# Mutations in a minibinder against a TetR family regulator

The target was the TetR family transcriptional regulator C-terminal domain-containing protein from Actinacidiphila glaucinigra.

Target sequence: MEMVADLVEYNATRPGVVQVFAVLAGDSVTGDHPAREYFRDRYTRVRRWAADSLRAQYGDRLPGGLTPEQAAPLLVAVMDGLQLQWLHDPGAVDMPAVFRHFVTLLDPGRGDGETGGA

Starting minibinder sequence: GPESLIERYLRKVESLAELAEENLDRYHDEHPGDDFDPEELAAMVRSLRETSIRRLRRIAAEAASGSLSPEEVEEKVEYIRSRFADVVERVYRA

The two are predicted to dock like this:
Amino acid sequence: MEMVADLVEYNATRPGVVQVFAVLAGDSVTGDHPAREYFRDRYTRVRRWAADSLRAQYGDRLPGGLTPEQAAPLLVAVMDGLQLQWLHDPGAVDMPAVFRHFVTLLDPGRGDGETGGA
Amino acid sequence: GPESLIERYLRKVESLAELAEENLDRYHDEHPGDDFDPEELAAMVRSLRETSIRRLRRIAAEAASGSLSPEEVEEKVEYIRSRFADVVERVYRA
């Protein structure tokens, strides 16, 4: 399943919307910003979605002893970081391709003679 | 007084929310078949409106109990208004 990579590719077609969320996600960490609760809740939903997607695609055990719930914040962090770099310079980072490559590093069959074969 | 000030800012928040919804309706008309972006932006605006209203009402209660000075009330209310207006402006330009 490539649902997470498809989202990044979709976002690449919508730079204005990506920018709104990226700027407000940063701004909302300060003071008593009215978007603070919204972004706290949004990050909770996105991490849950990421964990469910990883579990559906790769199962309960990921490389390095990670569970999907432990890997989810890492996946979201990579998405956010790539989007910021891409917003500054779209030509410098092939955001969908780099992200797709990162996701393949979470495949438990990658560094093993295929444990599922046992 | 502080309640009159807060009621004025509540009306401003409502007007800004209305403007944001009109802008999102225009975006939807210009991009038929793209339901994701208008829906998520609209949900964000609605959530921020609810939070802003809730916080303004809390400030009114704190002012009535004497736990905030008039200067603190004005500062807190203006902070909320300016942050919400910034969000509406960014949605308009998206």
């Amino acid at each position: 399943m490539e649902m997470v990579a498809d989202l990044v590719e979709y976002n690449a077609t919508r730079p204005g919307v990506v920018q709104v969320f990226a700027v407000l996600a940063g701004d909302s960490v300060t003071g008593d910003h009215p978007a603070r609760e919204y972004f706290r809740d949004r990050y909770t939903r996105v991490r849950r979605w990421a964990a469910d997607s990883l579990r559906a695609q790769y199962g309960d055990r990921l490389p390095g002893g990670l569970t999907p719930e432990q890997a989810a914040p890492l996946l979201v962090a990579v998405m956010d970081g790539l989007q910021l770099q891409w917003l500054h310079d779209p030509g410098a980072v092939d955001m969908p391709a780099v992200f797709r490559h990162f996701v393949t590093l979470l495949d438990p069959g990658r560094g093993d003679g295929e444990t599922g074969g046992a | 007084g502080p309640e009159s000030l807060i009621e004025r800012y509540l009306r401003k928040v409502e007007s800004l929310a209305e403007l944001a919804e009109e802008n999102l309706d225009r975006y939807h008309d210009e991009h038929p078949g793209d339901d994701f972006d208008p829906e998520e932006l609209a949900a964000m605006v609605r959530s921020l409106r609810e939070t802003s209203i809730r916080r303004l009402r809390r400030i009114a209660a704190e002012a009535a109990s004497g736990s905030l000075s008039p200067e603190e009330v004005e500062e807190k209310v203006e902070y909320i208004r300016s942050r919400f207006a910034d969000v509406v402006e960014r949605v308009y330009r998206a």

All structures of the complex, and all effects on binding judged from them, were computed rather than measured.

## F36V/E62S

Adding F36V/E62S to the binder was predicted to make little difference to binding. In helix 2, F36 had rested against target Y10, whereas the smaller valine only grazed target Y10 and V17, and binder D34 lost its hydrogen bond to that tyrosine. Position 62 made no consistent contact as either residue. The starting design remained the template, the best design so far and the basis for the next variant.

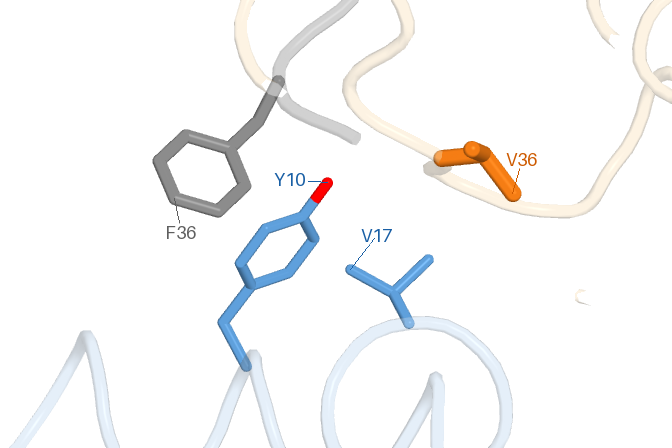
F36V near target Y10 and V17, with the old binder laid onto the new pose, the old side chain in gray, the new in orange and target residues in blue. Each close-up shows one of several predicted models, with close polar atoms joined by dashes; a bond that most other predictions lack is treated as absent in the text.

## R54Y

With R54Y installed, the design was expected to be a far inferior binder. R54, in helix 2, had formed a salt bridge with target E37, which a neutral tyrosine could not reproduce. The variant could not be placed reliably on the target, perhaps because of the lost charge or the bulk of the ring.

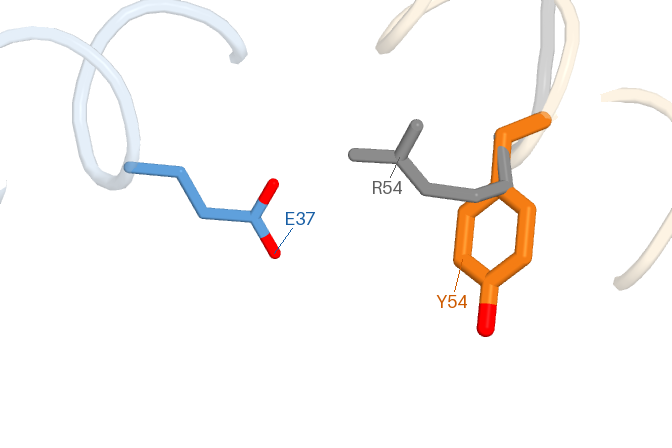
R54Y near target E37, with the variant laid onto the template's pose.

## D37G/T51V/R83L

The D37G/T51V/R83L variant bound far worse in the prediction. In helix 2, D37 had formed a salt bridge with target R14 and touched V17, and T51 had met target P34. In helix 3, R83 had lain against target H33 and P34. Glycine removed a charge and may have loosened the helix, but no dependable pose emerged and the three effects could not be separated.

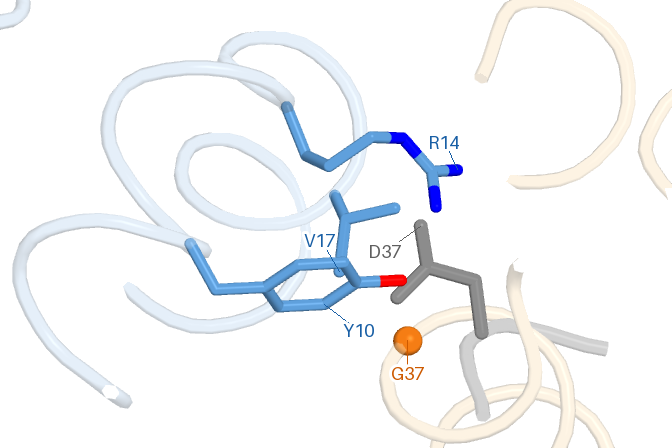
D37G with target Y10, R14 and V17.

## E40K

Adding E40K was predicted to tighten binding. Both side chains at this helix 2 position lay against target F21, but lysine replaced a salt bridge to target R42 with two neighbouring positive charges. Binder D34 also lost its hydrogen bond to target Y10. These contacts did not explain the gain. The variant became the template.

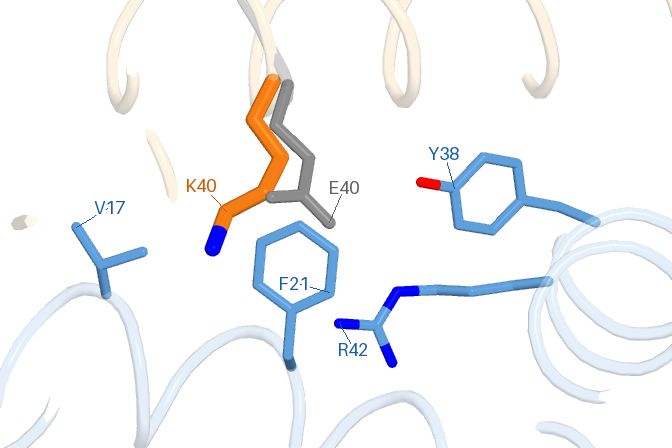
E40K among target V17, F21, Y38 and R42.

## R26D/F36V/K40E

With R26D/F36V/K40E installed, the design was modelled as an inferior binder. Position 26, in helix 1, had no lasting contact before or after, and binder V36 only brushed target Y10. Binder E40 regained its salt bridge to target R42. Undoing the beneficial lysine was a plausible cause of the decline, although the other mutations may have contributed.

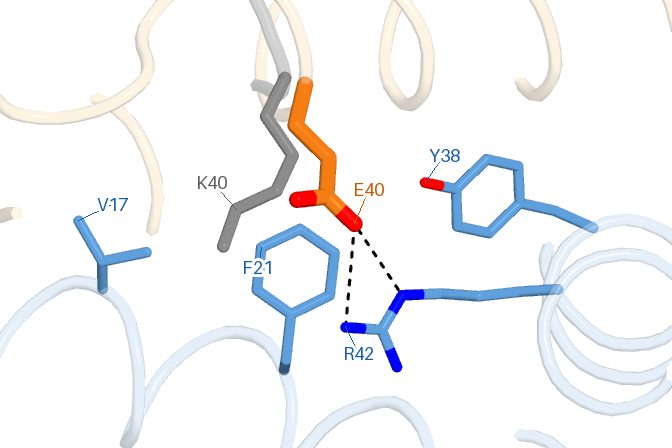
K40E among target V17, F21, Y38 and R42.

## F36W/K76A

The F36W/K76A variant was predicted to bind far worse. Binder F36 had packed against target Y10, while K76, in helix 3, had scarcely reached target D32. Tryptophan may have been too large for the space beside the tyrosine, but the variant's placement was uncertain and neither mutation was tested alone.

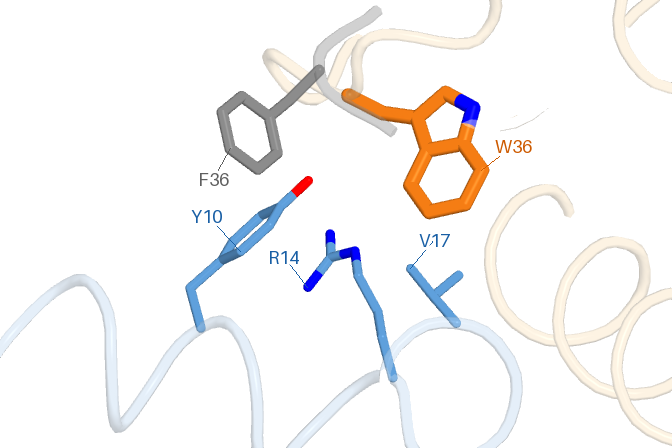
F36W with target Y10, R14 and V17.

## M44L/L48A

Adding M44L/L48A was expected to make binding tighter. In helix 2, M44 had reached target F21, L24, Y38 and F39, of which leucine retained F21 and Y38. One turn along, L48 had touched target A35 and Y38, whereas alanine met P34. Binder T51 gained a hydrogen bond to target E37. The shorter side chains may have let the helix settle more favourably against this largely nonpolar surface. Both mutations entered the template, with their separate contributions unknown.

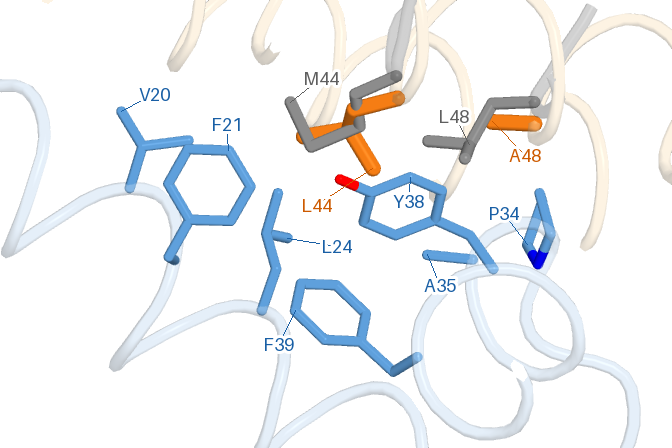
M44L/L48A with target residues including F21, L24, P34, A35, Y38 and F39.

## A43L

With A43L installed, the design was predicted to be a much poorer binder. A43, in helix 2, had made only glancing contact with target Y38, and the leucine variant had no reliable binding pose. A light contact need not mean spare room, and the larger side chain may have crowded the tyrosine.

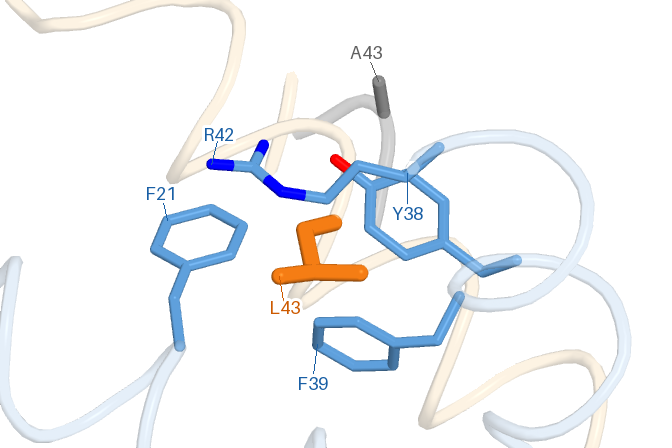
A43L near target F21, Y38, F39 and R42, with the variant laid onto the template's pose.

## T51V/R90D

The T51V/R90D variant bound far worse in the model. Binder T51 had touched target P34 and hydrogen-bonded to E37, and valine lacked its hydroxyl group. R90, in helix 3, had stretched across target V20, V23 and L24, a nonpolar patch poorly suited to a short, charged aspartate. Either change might have explained why no convincing complex formed.

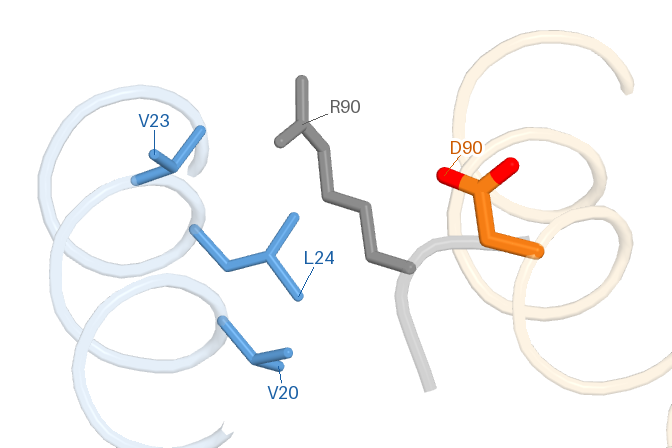
R90D near target V20, V23 and L24, with the variant laid onto the template's pose.

## T51A/P70E/R83L

Adding T51A/P70E/R83L was predicted to strengthen binding. Binder A51 kept the contact with target P34 but gave up the hydrogen bond to target E37, which gained a salt bridge with binder R55. In helix 3, L83 lay against target H33 and P34 as arginine had, Y79 stopped packing against target D32, and position 70 still had no stable contact.

Alanine and leucine may have given the target's proline a better nonpolar partner, but no mutation could be credited alone, and R83L had earlier appeared in a much poorer variant. All three were carried into the template.

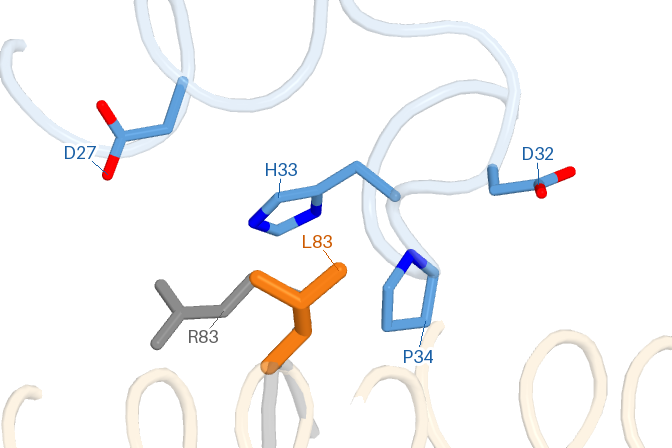
R83L with target D27, D32, H33 and P34.

## A51K/L83M

With A51K/L83M installed, the design was expected to be a far inferior binder. Binder A51 and L83 had both touched target P34, with the leucine also meeting H33. No trustworthy pose was found for their replacements. A long, charged lysine may have fitted poorly beside the proline, though the more flexible methionine could also have been responsible.

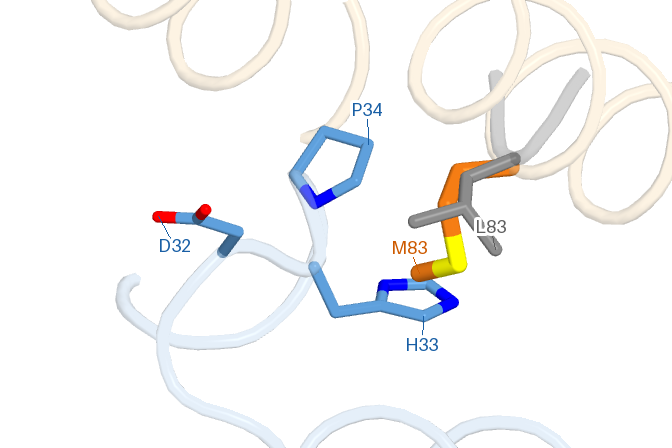
L83M near target D32, H33 and P34, with the variant laid onto the template's pose.

## D34Q

The D34Q variant was predicted to bind worse. In the template, D34, in the loop before helix 2, formed a salt bridge with target R14. Glutamine offered only a hydrogen bond there, and binder F36 lost its contact with target L7. The negative charge therefore seemed useful in this setting.

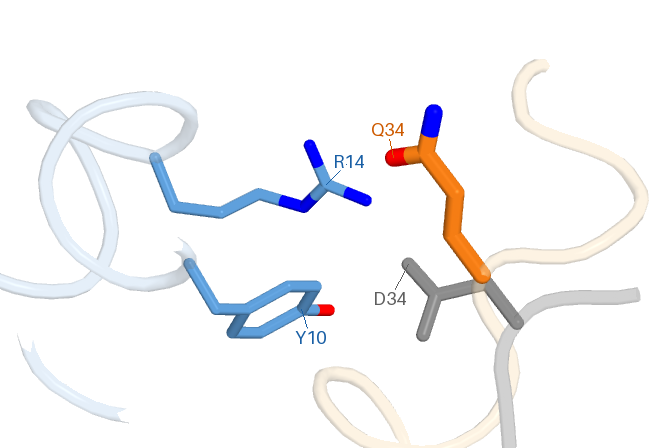
D34Q with target Y10 and R14.

## L83Y

Adding L83Y was expected to weaken binding greatly. Leucine at this helix 3 position had fitted against target H33 and P34, whereas the tyrosine variant could not be positioned with confidence. The site had accommodated a long but flexible arginine, so the ring's width and rigidity were a likelier problem than its length.

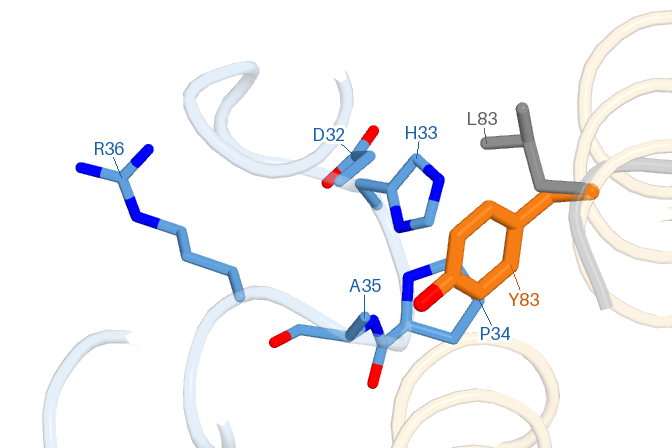
L83Y near target D32 to R36, with the variant laid onto the template's pose.

## R90K

With R90K installed, the design was modelled as a much poorer binder. Lysine kept both the positive charge in helix 3 and the contacts with target V23 and L24. The losses lay elsewhere: binder Y27 and D37 no longer hydrogen-bonded to target R14 and Y10, respectively, and binder F36 left target L7. Arginine may have helped to orient the whole binder, but the local contacts did not account for so large a decline.

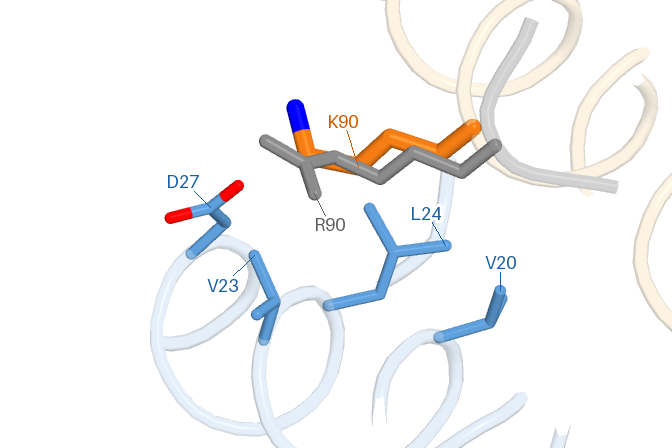
R90K with target V20, V23, L24 and D27.

## D34Q/K40E/A94L

The D34Q/K40E/A94L variant was predicted to bind about as well as the template. Binder E40 exchanged lysine's contact with target F21 for hydrogen bonding to Y38 and salt bridges with R42 and R45. At the binder's C terminus, L94 covered target G16, V17 and V20, where alanine had reached only V17.

However, binder Q34 lost the salt bridge to target R14 and merely skimmed it and Y10. Binder F36 and L44 stopped packing against target Y10 and F21, respectively, and binder R55 lost its salt bridge to target E37. Gains and losses apparently cancelled, and the template was retained.

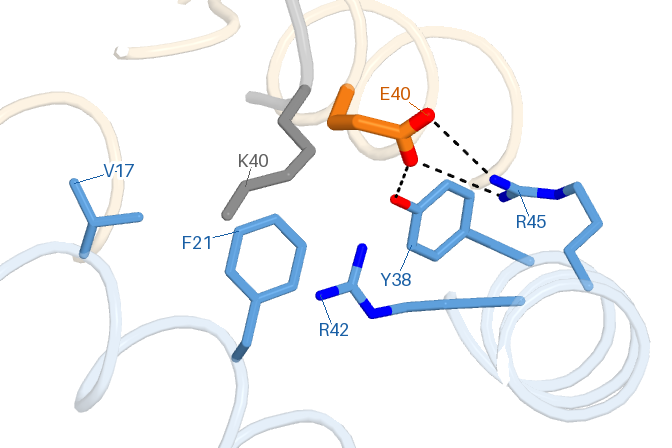
K40E in the triple variant, with target V17, F21, Y38, R42 and R45.

## K40E/A94L

Adding only K40E/A94L was expected to leave binding essentially unchanged. Binder E40 again bonded to target Y38, R42 and R45, and binder L94 again covered target G16, V17 and V20. Binder F36 lost its packing against target L7 and Y10, and binder D37 its hydrogen bond to that tyrosine. The leucine may have offset the cost of giving up K40, although it was never tested alone. The pair fared similarly with or without D34Q, suggesting that the value of that aspartate depended on context. Neither mutation was kept.

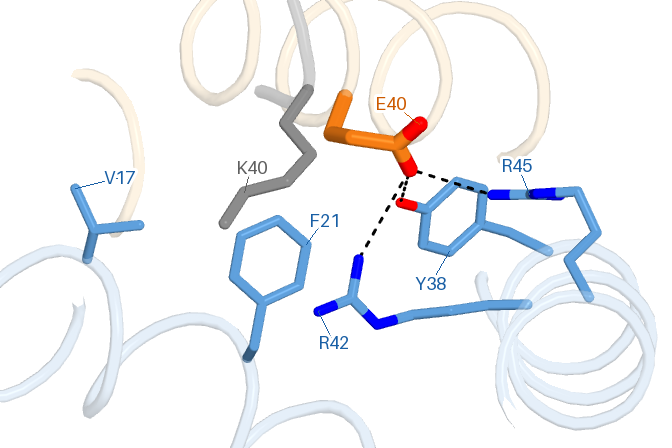
K40E in the double variant, with target V17, F21, Y38, R42 and R45.

## A48E/R55Y/R58Q

With A48E/R55Y/R58Q installed, the design was predicted to be a far inferior binder. All three positions lay in helix 2. A48 had touched target P34, R55 had hydrogen-bonded to the backbone of target D32 and H33 and paired with E37, and R58 had formed a salt bridge with target D32. Removing two positive charges and adding a negative one probably suited this acidic region poorly, but no reliable pose was obtained and the individual effects remained unresolved.

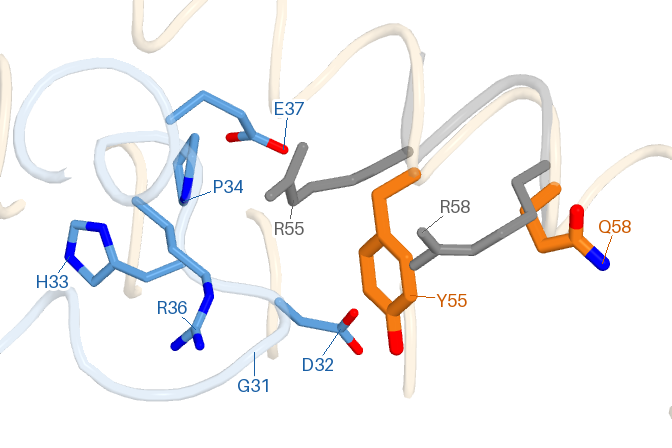
R55Y/R58Q near target residues including D32, H33, P34 and E37, with the variant laid onto the template's pose.

## E40K/M44L/L48A/T51A/P70E/R83L

The best design overall carried E40K/M44L/L48A/T51A/P70E/R83L. It was predicted to bind far better than the starting design, and its interface was modelled with confidence.

Final sequence: GPESLIERYLRKVESLAELAEENLDRYHDEHPGDDFDPEKLAALVRSAREASIRRLRRIAAEAASGSLSEEEVEEKVEYIRSLFADVVERVYRA

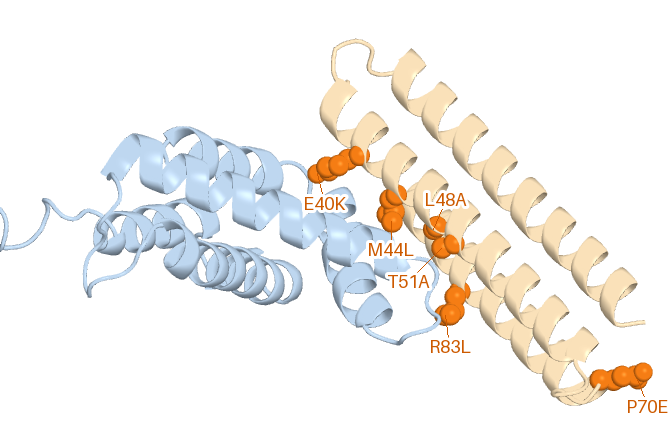
The final complex, with the target in pale blue, the binder in pale orange and side chains that differ from the start as orange spheres.

## What the predictions favoured

The predictions favoured a compact nonpolar centre. Binder L41 and L44 met target F21, binder L44 and S47 met target Y38, and binder A48, A51 and L83 surrounded target P34. In helix 3, V87 and R90 covered target L24, with arginine strongly preferred to lysine at position 90.

Complementary charges flanked this centre. At one end, binder D34 and D37 paired with target R14, beside the contact of binder F36 with target L7 and Y10. At the other, binder R55 and R58 paired with target E37 and D32. Position 40 was the exception, since lysine was preferred to glutamate in the only isolated comparison, despite lying near target R42.

The predictions argued against added bulk at binder position 43, tyrosine at 54 or 83, and glutamine on its own at 34. Combined mutations gave less certain warnings against tryptophan at 36, glycine at 37, valine at 51, charged residues at 48 or 51, and loss of the arginines at 55 and 58. Overall, they favoured small or medium aliphatic side chains at the centre, acidic ones facing target R14, and arginines facing target D32 and E37.